The target is an NlpC/P60 family protein from Anaerospora, possibly a single domain of it.

Target sequence: MVRQDNNFIGIPWKFNGRDKNSGVDCIGLLVEFYKIHQWQPSFDDGKLIDREWFVKEKYRMLRYFIKYFEKTRSIAALEYGDIVLFEVYGEHHTGIYLEYDKFLSTFPPKNAAVTSSSFIDRLSYWGQFFVCGFKRRKAGE

Starting nanobody, numbered sequentially along the chain: EVQLVESGGGLVQAGESLRLSCAASGSLSGAEKLGWYRQPPGKQREGVAAINYDGLAFYAESVKGRFAISKANAKNTVYLQMNSLRPEDTAVYYCKVIVDFESYWGQGTQVTVSS

In silico complex, binder last:
């Protein structure tokens, strides 16, 4: 079966973007990836999102991940579709593990003159930033 | 609430070795990541070495083969063995740990390598 990973490369970064055709942020990327695989959860915690939620509520998505996923500190335990968590100079960033040392992610642009889009890179290249993974719960868990 | 104290820095000659220690006030057994960073004079702080929960070590290219990171969970201590030191390794060295999604930094220890 041909996996759909390449369909998620080059999606423009957009704050609170939840549509791969118009743009996503790191959570929007999770939403779209899980949606096409028909996986749970929806990544909707029922709360409003304002522009500063990453600063004001930096643990909000971590609490969501802990509730609905199985945390692992082991890179070897990661499977296709699991969430990878990075900490880059004080900021948390998420990605999606694709197997064979690859992950899919997106970062906001550094300034207004630069566009940013989703990409695939090697998890080993980002090893100094890796914190933990969040494994998908299997059916009946 | 983890406090980190680095030790083992000092003045050495090129080619010599030093071992840095980072003692933690709390348990490191559950830590997601342990690492060493350095800030050379007049430069930005840079990563030197990290060890994750699995014991996989990651090194900056400039120190590979010369430096070794390790941990002793029973002693709540992280180590950096620095061999074949060069004047370019002169910096303040900082310990960093990530525990329960919180990052903790030490105050730093000076390493000076004379030619």
């Amino acid at each position: 079966m041909v996996r759909q990973d390449n369909n998620f490369i080059g999606i423009p970064w957009k704050f609170n973007g939840r549509d791969k055709n118009s743009g996503v942020d790191c959570i929007g990327l999770l939403v779209e990836f899980y949606k096409i695989h028909q996986w749970q959860p929806s990544f909707d915690d029922g709360k409003l999102i304002d522009r500063e939620w990453f600063v004001k509520e930096k643990y909000r998505m971590l609490r969501y991940f802990i509730k609905y996923f199985e945390k692992t500190r082991s890179i070897a335990a990661l499977e296709y579709g699991d969430i990878v968590l990075f900490e880059v100079y004080g900021e948390h960033h998420t990605g999606i593990y694709l197997e064979y040392d690859k992950f899919l992610s997106t970062f906001p642009p550094k300034n207004a003159a630069v566009t940013s889009s989703s990409f695939i890179d090697r998890l080993s290249y980002w090893g100094q930033f890796f914190v933990c993974g969040f494994k998908r719960r299997k059916a009946g868990e | 609430e983890v406090q980190l104290v680095e030790s083992g820095g000092g003045l050495v000659q090129a080619g010599e070795s030093l071992r840095l220690s980072c003692a933690a006030s709390g348990s490191l057994s559950g830590a997601e990541k342990l690492g060493w960073y350095r800030q050379p004079p007049g430069k930005q702080r840079e990563g030197v070495a990290a060890i994750n929960y699995d014991g996989l070590a990651f090194y900056a290219e400039s120190v590979k083969g010369r430096f070794a990171i390790s941990k002793a969970n029973a002693k709540n201590t992280v180590y950096l063995q620095m061999n074949s030191l060069r004047p370019e390794d002169t910096a303040v060295y900082y310990c960093k740990v990530i525990v329960d999604f919180e990052s903790y930094w030490g105050q730093g220890t000076q390493v000076t390598v004379s030619s």

All structures and binding outcomes described here were computed, and none was measured.

The first mutant, N52F/D54G/L56I, changed the binder's CDR2. Asp54 had rested against the target's loop residue Ser74, hydrogen bonding to it and to the backbone of Ile75, while Asn52 and Leu56 only grazed Ile75. With these edits, predicted affinity fell far below that of the reference, the best design so far and here the starting nanobody. No reliable bound structure emerged. Glycine has no side chain to make the bonds of Asp54, a plausible cause, though the other edits may have contributed.

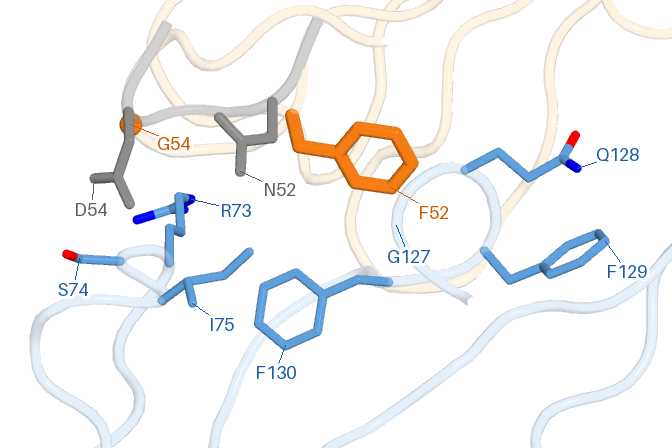
D54G and N52F laid onto the reference pose near the target's Ser74 and Ile75, with old side chains in gray, new ones in orange and target residues in blue. These views use one predicted model apiece and draw its polar contacts as dashes; only those that persist from model to model count as bonds in the text.

Y53E/D54L/I98T again replaced Asp54, together with its neighbor Tyr53, which lay against the target's Arg73, and Ile98 in CDR3, which touched the target's strand residues Glu87 and Val131. Predicted binding was down against the reference, and the mutant could not be placed with confidence. Leucine cannot hydrogen bond through its side chain, and the other two edits reduced hydrophobic surface, so there were several possible culprits.

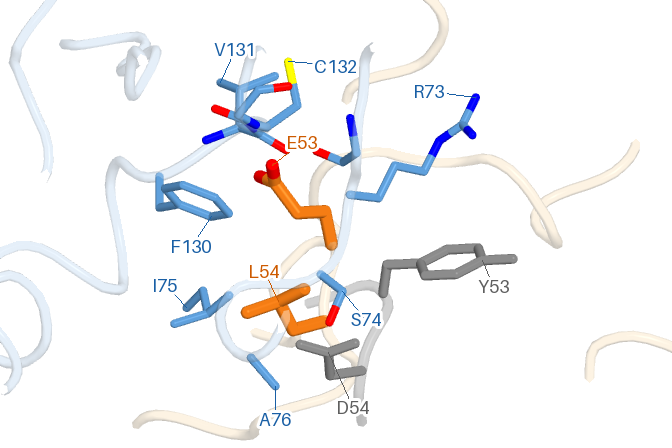
D54L and Y53E laid onto the reference pose, near the target's Arg73, Ser74 and Ile75.

G30R added a long, positive side chain in CDR1, where Gly30 had made a backbone hydrogen bond to the target's Arg73. The mutant was predicted to perform like the reference and was not kept. The backbone bond survived, although the new arginine sat near the like charge of Arg73. The binder's Glu32 lost its salt bridge to Arg73, Lys33 lost its bond to the target's Phe130 backbone, and Ala50 gained contact with the target's Gln128. These shifts may have roughly canceled.

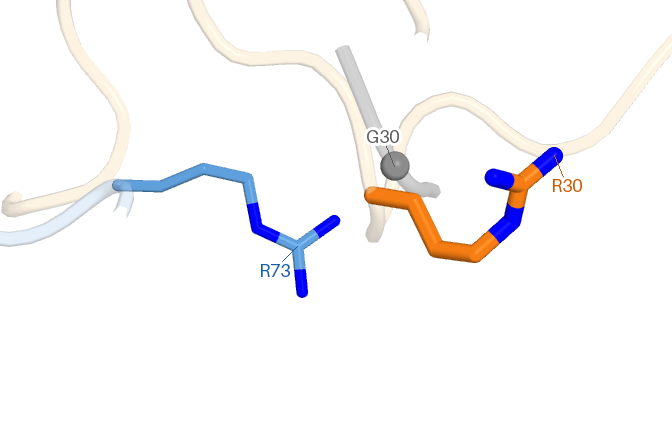
G30R beside the target's Arg73.

F101L shortened a CDR3 side chain that had lain across the target's Leu62, Ile66, Lys71, Leu85, Cys132 and Phe134. Taken on its own, the edit appeared to favor binding in the prediction, and it entered the reference. Leu101 kept only Lys71 from that patch. Elsewhere, the binder's Ala50 reached the target's Gln128, Phe58 reached Ser124, and Asp100 formed a salt bridge with Arg73, while Lys33 lost its bond to the Phe130 backbone. The local contacts do not explain the gain, but a smaller hydrophobic residue may have let the rest of the nanobody settle better.

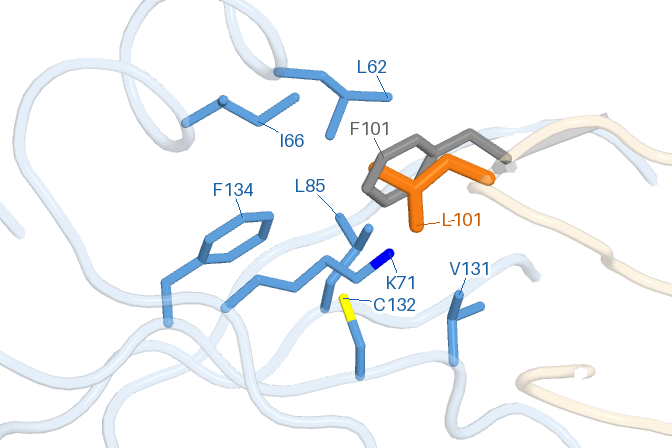
F101L among the target's Leu62, Ile66, Lys71, Leu85, Cys132 and Phe134.

K33Q swapped a charge for a neutral amide in CDR1, where Lys33 had been hydrogen bonding to the backbone of the target's Gln128. With this edit, binding was predicted to be better, so it was carried forward alongside F101L. Gln33 bonded to the backbones of both Gln128 and Phe130, and the binder's framework residue Tyr37 came into contact with the target's Tyr89. An amide can both donate and accept hydrogen bonds and costs less to bury than a charge, which probably suited this stretch of backbone.

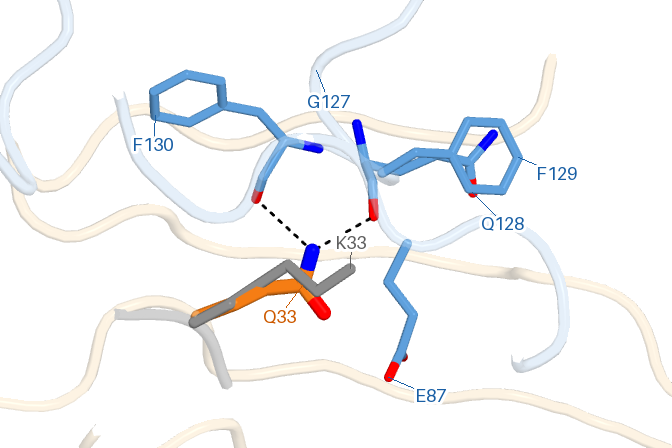
K33Q near the target's Gln128, Phe129 and Phe130.

L101Q put a polar group in place of Leu101, which in the updated reference touched the target's Leu62 and Lys71. The model expected binding to fall, and leucine stayed. Gln101 kept both contacts and added Cys132. At the target's Lys71, the binder's Asp100 gained a salt bridge while Glu32 lost its packing. Touching more of the target was no help, perhaps because this largely greasy patch offered an amide little in exchange for the water it had to shed.

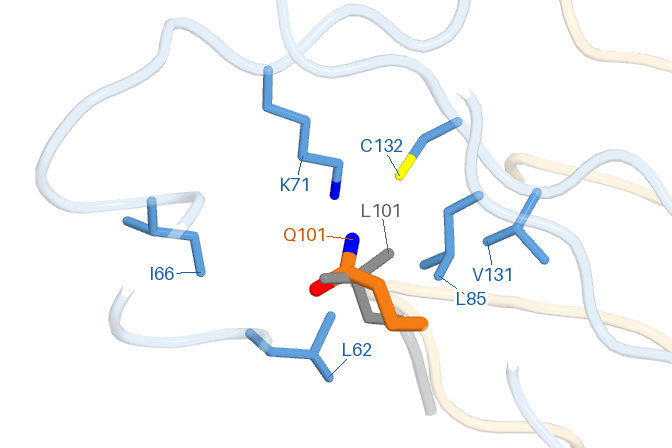
L101Q beside the target's Leu62, Lys71 and Cys132.

F58D replaced an aromatic ring in CDR2 with a small acid. Phe58 had covered Ser124, Gly127 and Gln128, all helical residues of the target. Where this edit was made, predicted affinity dropped sharply, and no trustworthy pose remained. A glycine leaves a shallow surface that a flat ring can approach closely. Aspartate likely gave up that fit while bringing a charge to a spot with no positive partner.

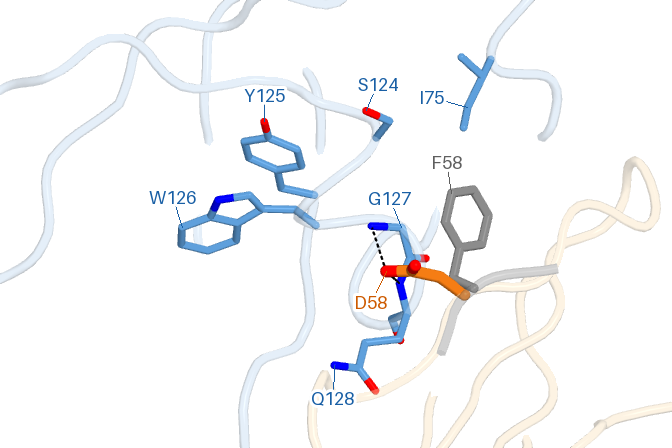
F58D near the target's Ser124, Gly127 and Gln128.

L28I exchanged one branched hydrophobic residue for another in CDR1, where Leu28 had no consistent contact with the target. Predicted binding was flat, and the reference stood. Ile28 also stayed clear of the interface, so a conservative swap here probably had little to act on.

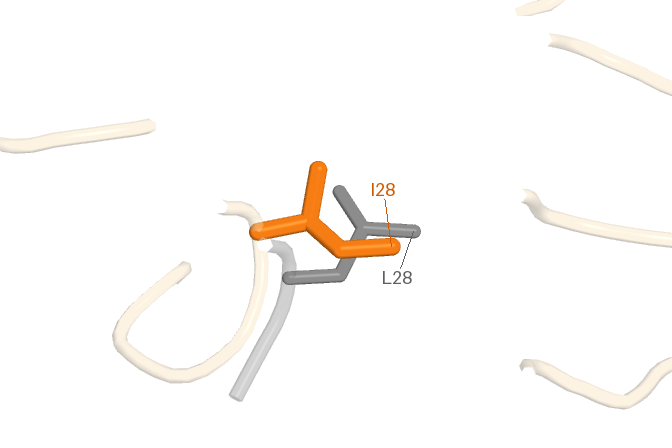
L28I, with no target residue close enough to draw.

G30D placed an acid at Gly30, whose link to the target was still its backbone bond to Arg73. The mutant was predicted to match the reference and was set aside. Asp30 retained that bond but formed no salt bridge with the arginine. Since neither a positive nor a negative residue had moved the outcome, this position seemed to contribute mainly through its backbone.

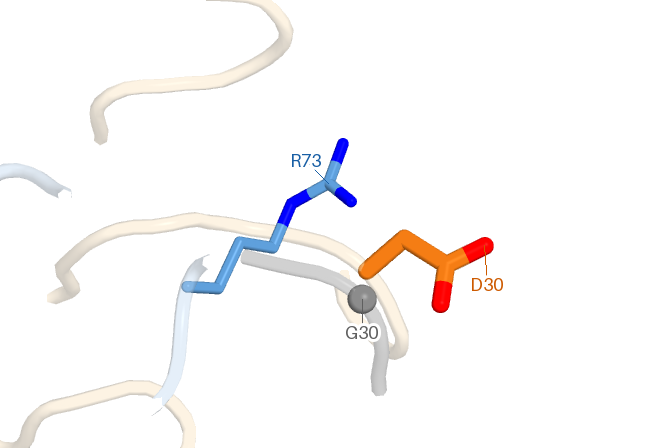
G30D beside the target's Arg73.

E32D/D54L/L101Y edited all three CDRs. Glu32 had formed a salt bridge with the target's Lys71 and lain against it, Arg73 and Val131. Asp54 had held Ser74 and the Ile75 backbone, and Leu101 had touched Leu62 and Lys71. Together, the edits appeared to strongly disfavor binding in the prediction, leaving no dependable pose. A shorter acid might miss Lys71, leucine could not replace the bonds of Asp54, and tyrosine restored bulk at position 101. Their separate effects could not be untangled.

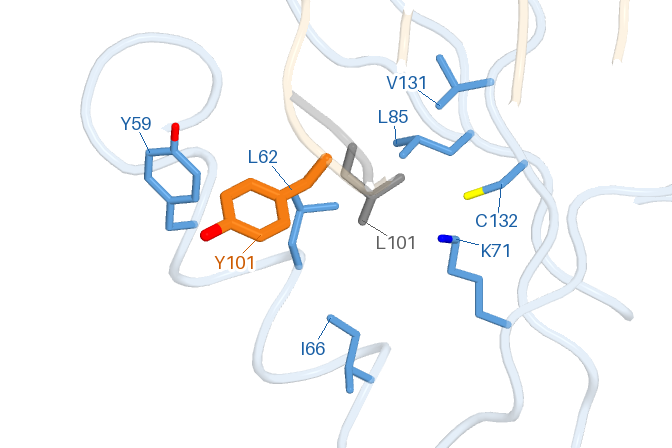
L101Y laid onto the reference pose, near the target's Leu62, Ile66 and Lys71.

D54N changed Asp54 alone, keeping nearly the same shape but removing the charge from the group that bonded to the target's Ser74 and Ile75 backbone. Binding was predicted to be far poorer, and the complex could not be modelled with confidence. So small a change pointed to the carboxylate itself. Its two charged oxygens are strong acceptors for a serine hydroxyl and a backbone NH, and asparagine turns one of them into a donor.

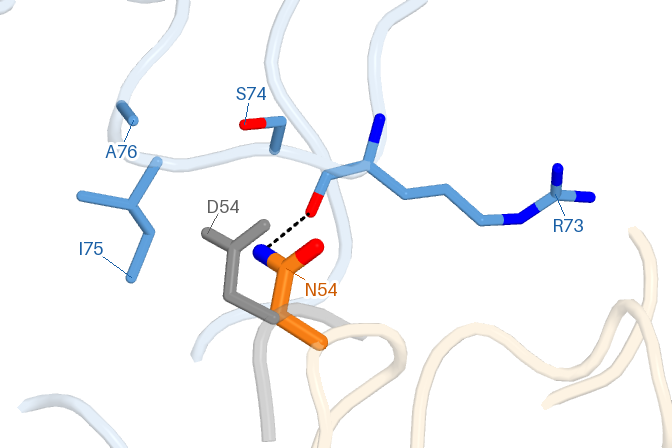
D54N near the target's Ser74 and Ile75.

D54F put a large hydrophobic ring in place of the same aspartate, facing the target's Ser74 and Ile75. The model expected binding to fall steeply and again found no convincing pose. Extra surface for packing apparently could not stand in for hydrogen bonds, and the ring may also have crowded the site.

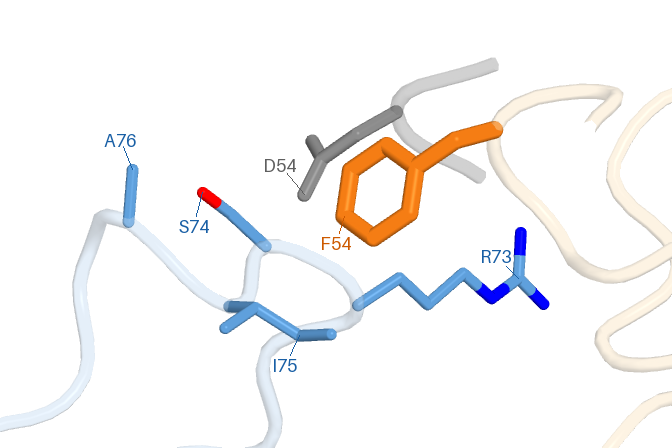
D54F near the target's Ser74 and Ile75.

L34M/N52T/D54E combined a CDR1 edit with two in CDR2. Leu34 had made no lasting target contact, Asn52 had brushed the target's Ile75, and Asp54 had bonded to Ser74 and the Ile75 backbone. With these edits, predicted affinity climbed, and all three joined the reference. Glu54 preserved every contact of the aspartate, Thr52 lightly touched Ile75 and Phe130, and Met34 stayed off the interface. The binder's Gly47 gained a backbone bond to the target's Tyr89 and Phe58 reached Ile75, while Leu101 let go of Lys71. No single edit could take the credit, but the result fitted a need for a carboxylate at position 54, with some freedom in its length.

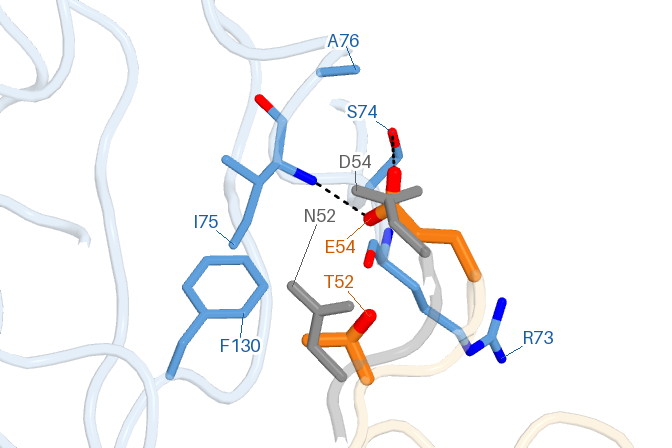
D54E and N52T near the target's Ser74, Ile75 and Phe130.

G30Y/E54N/S103D altered three hydrogen-bonding positions. Gly30 had bonded through its backbone to the target's Arg73, Glu54 to Ser74 and the Ile75 backbone, and Ser103 in CDR3 to Glu87. Predicted binding was far down against the reference, with no credible bound structure. Asparagine at position 54 had already been very damaging alone and could have been enough here. Asp103 may also have been repelled by Glu87, while the effect of Tyr30 remained unknown.

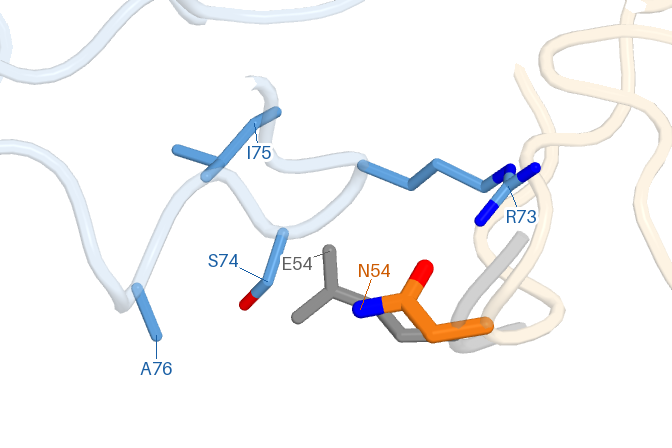
E54N near the target's Ser74 and Ile75.

K96L removed the positive charge from Lys96 in CDR3, which had formed a salt bridge with the target's Glu87. The mutant was predicted to underperform the reference, so lysine stayed. Leu96 made no stable contact with the target. The binder's Gly47 also lost its bond to the target's Tyr89, although Tyr37 picked up Phe129. The likeliest reason for the decline was that Glu87 remained in the interface without its countercharge.

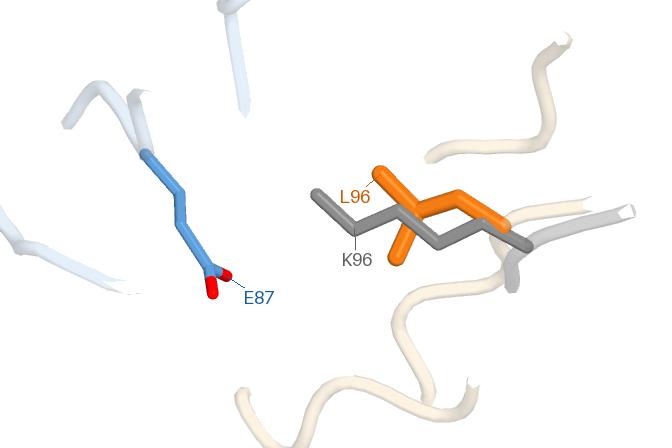
K96L beside the target's Glu87.

G30P/Q33F/L101R replaced Gly30, with its backbone bond to the target's Arg73, Gln33, with its bonds to the backbones of Gln128 and Phe130, and Leu101, which touched Leu62. As a set, the edits appeared to heavily disfavor binding in the prediction, and the pose became uncertain. Proline restricts the backbone, phenylalanine cannot make the bonds of glutamine, and arginine brings charge to a mostly hydrophobic patch near the target's Lys71. Any of these could have contributed.

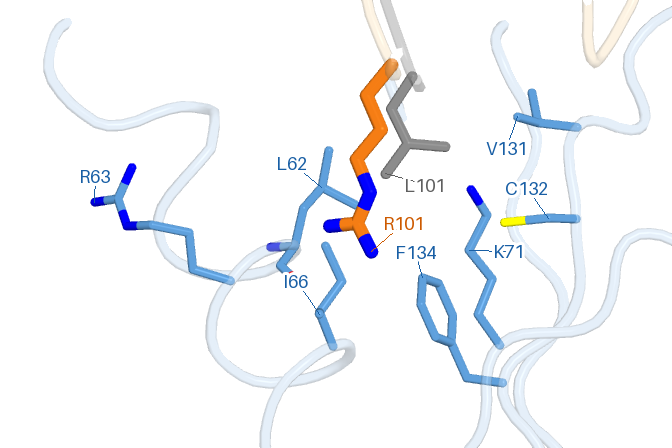
L101R laid onto the reference pose, near the target's Leu62, Arg63 and Lys71.

The best design overall carried K33Q/L34M/N52T/D54E/F101L. It was predicted to bind far better than the starting nanobody, with moderate confidence in the modelled interface.

Final sequence: EVQLVESGGGLVQAGESLRLSCAASGSLSGAEQMGWYRQPPGKQREGVAAITYEGLAFYAESVKGRFAISKANAKNTVYLQMNSLRPEDTAVYYCKVIVDLESYWGQGTQVTVSS

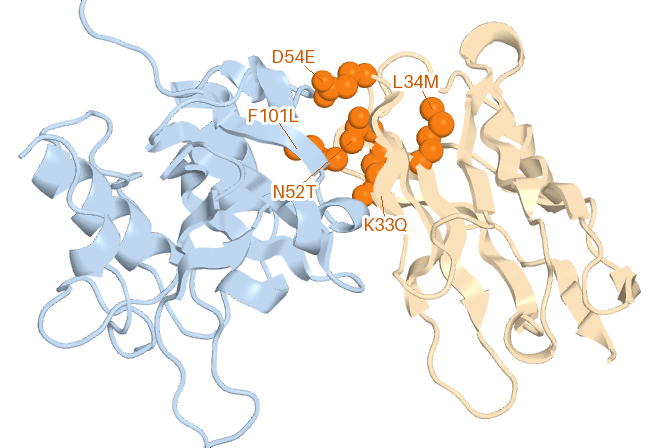
The whole final complex, with the target in pale blue, the binder in pale orange and side chains that differ from the start as orange spheres.

The predictions favored a binder with a carboxylate at position 54 facing the target's Ser74 and Ile75, an aromatic ring at 58 over the helix around Gly127, and a lysine at 96 paired with Glu87. They preferred glutamine to lysine at 33, against the Gln128 and Phe130 backbones, and leucine to phenylalanine or glutamine at 101, beside Leu62. The binder's Glu32, Tyr53, Ile98 and Ser103 also held contacts in the final interface, but were never edited alone. Positions 28 and 30 tolerated the single edits tried, without benefit. Above all, the predictions argued against a neutral residue at 54, even a close mimic, or an acid at 58, and less strongly against losing the charge at 96 or making 101 polar.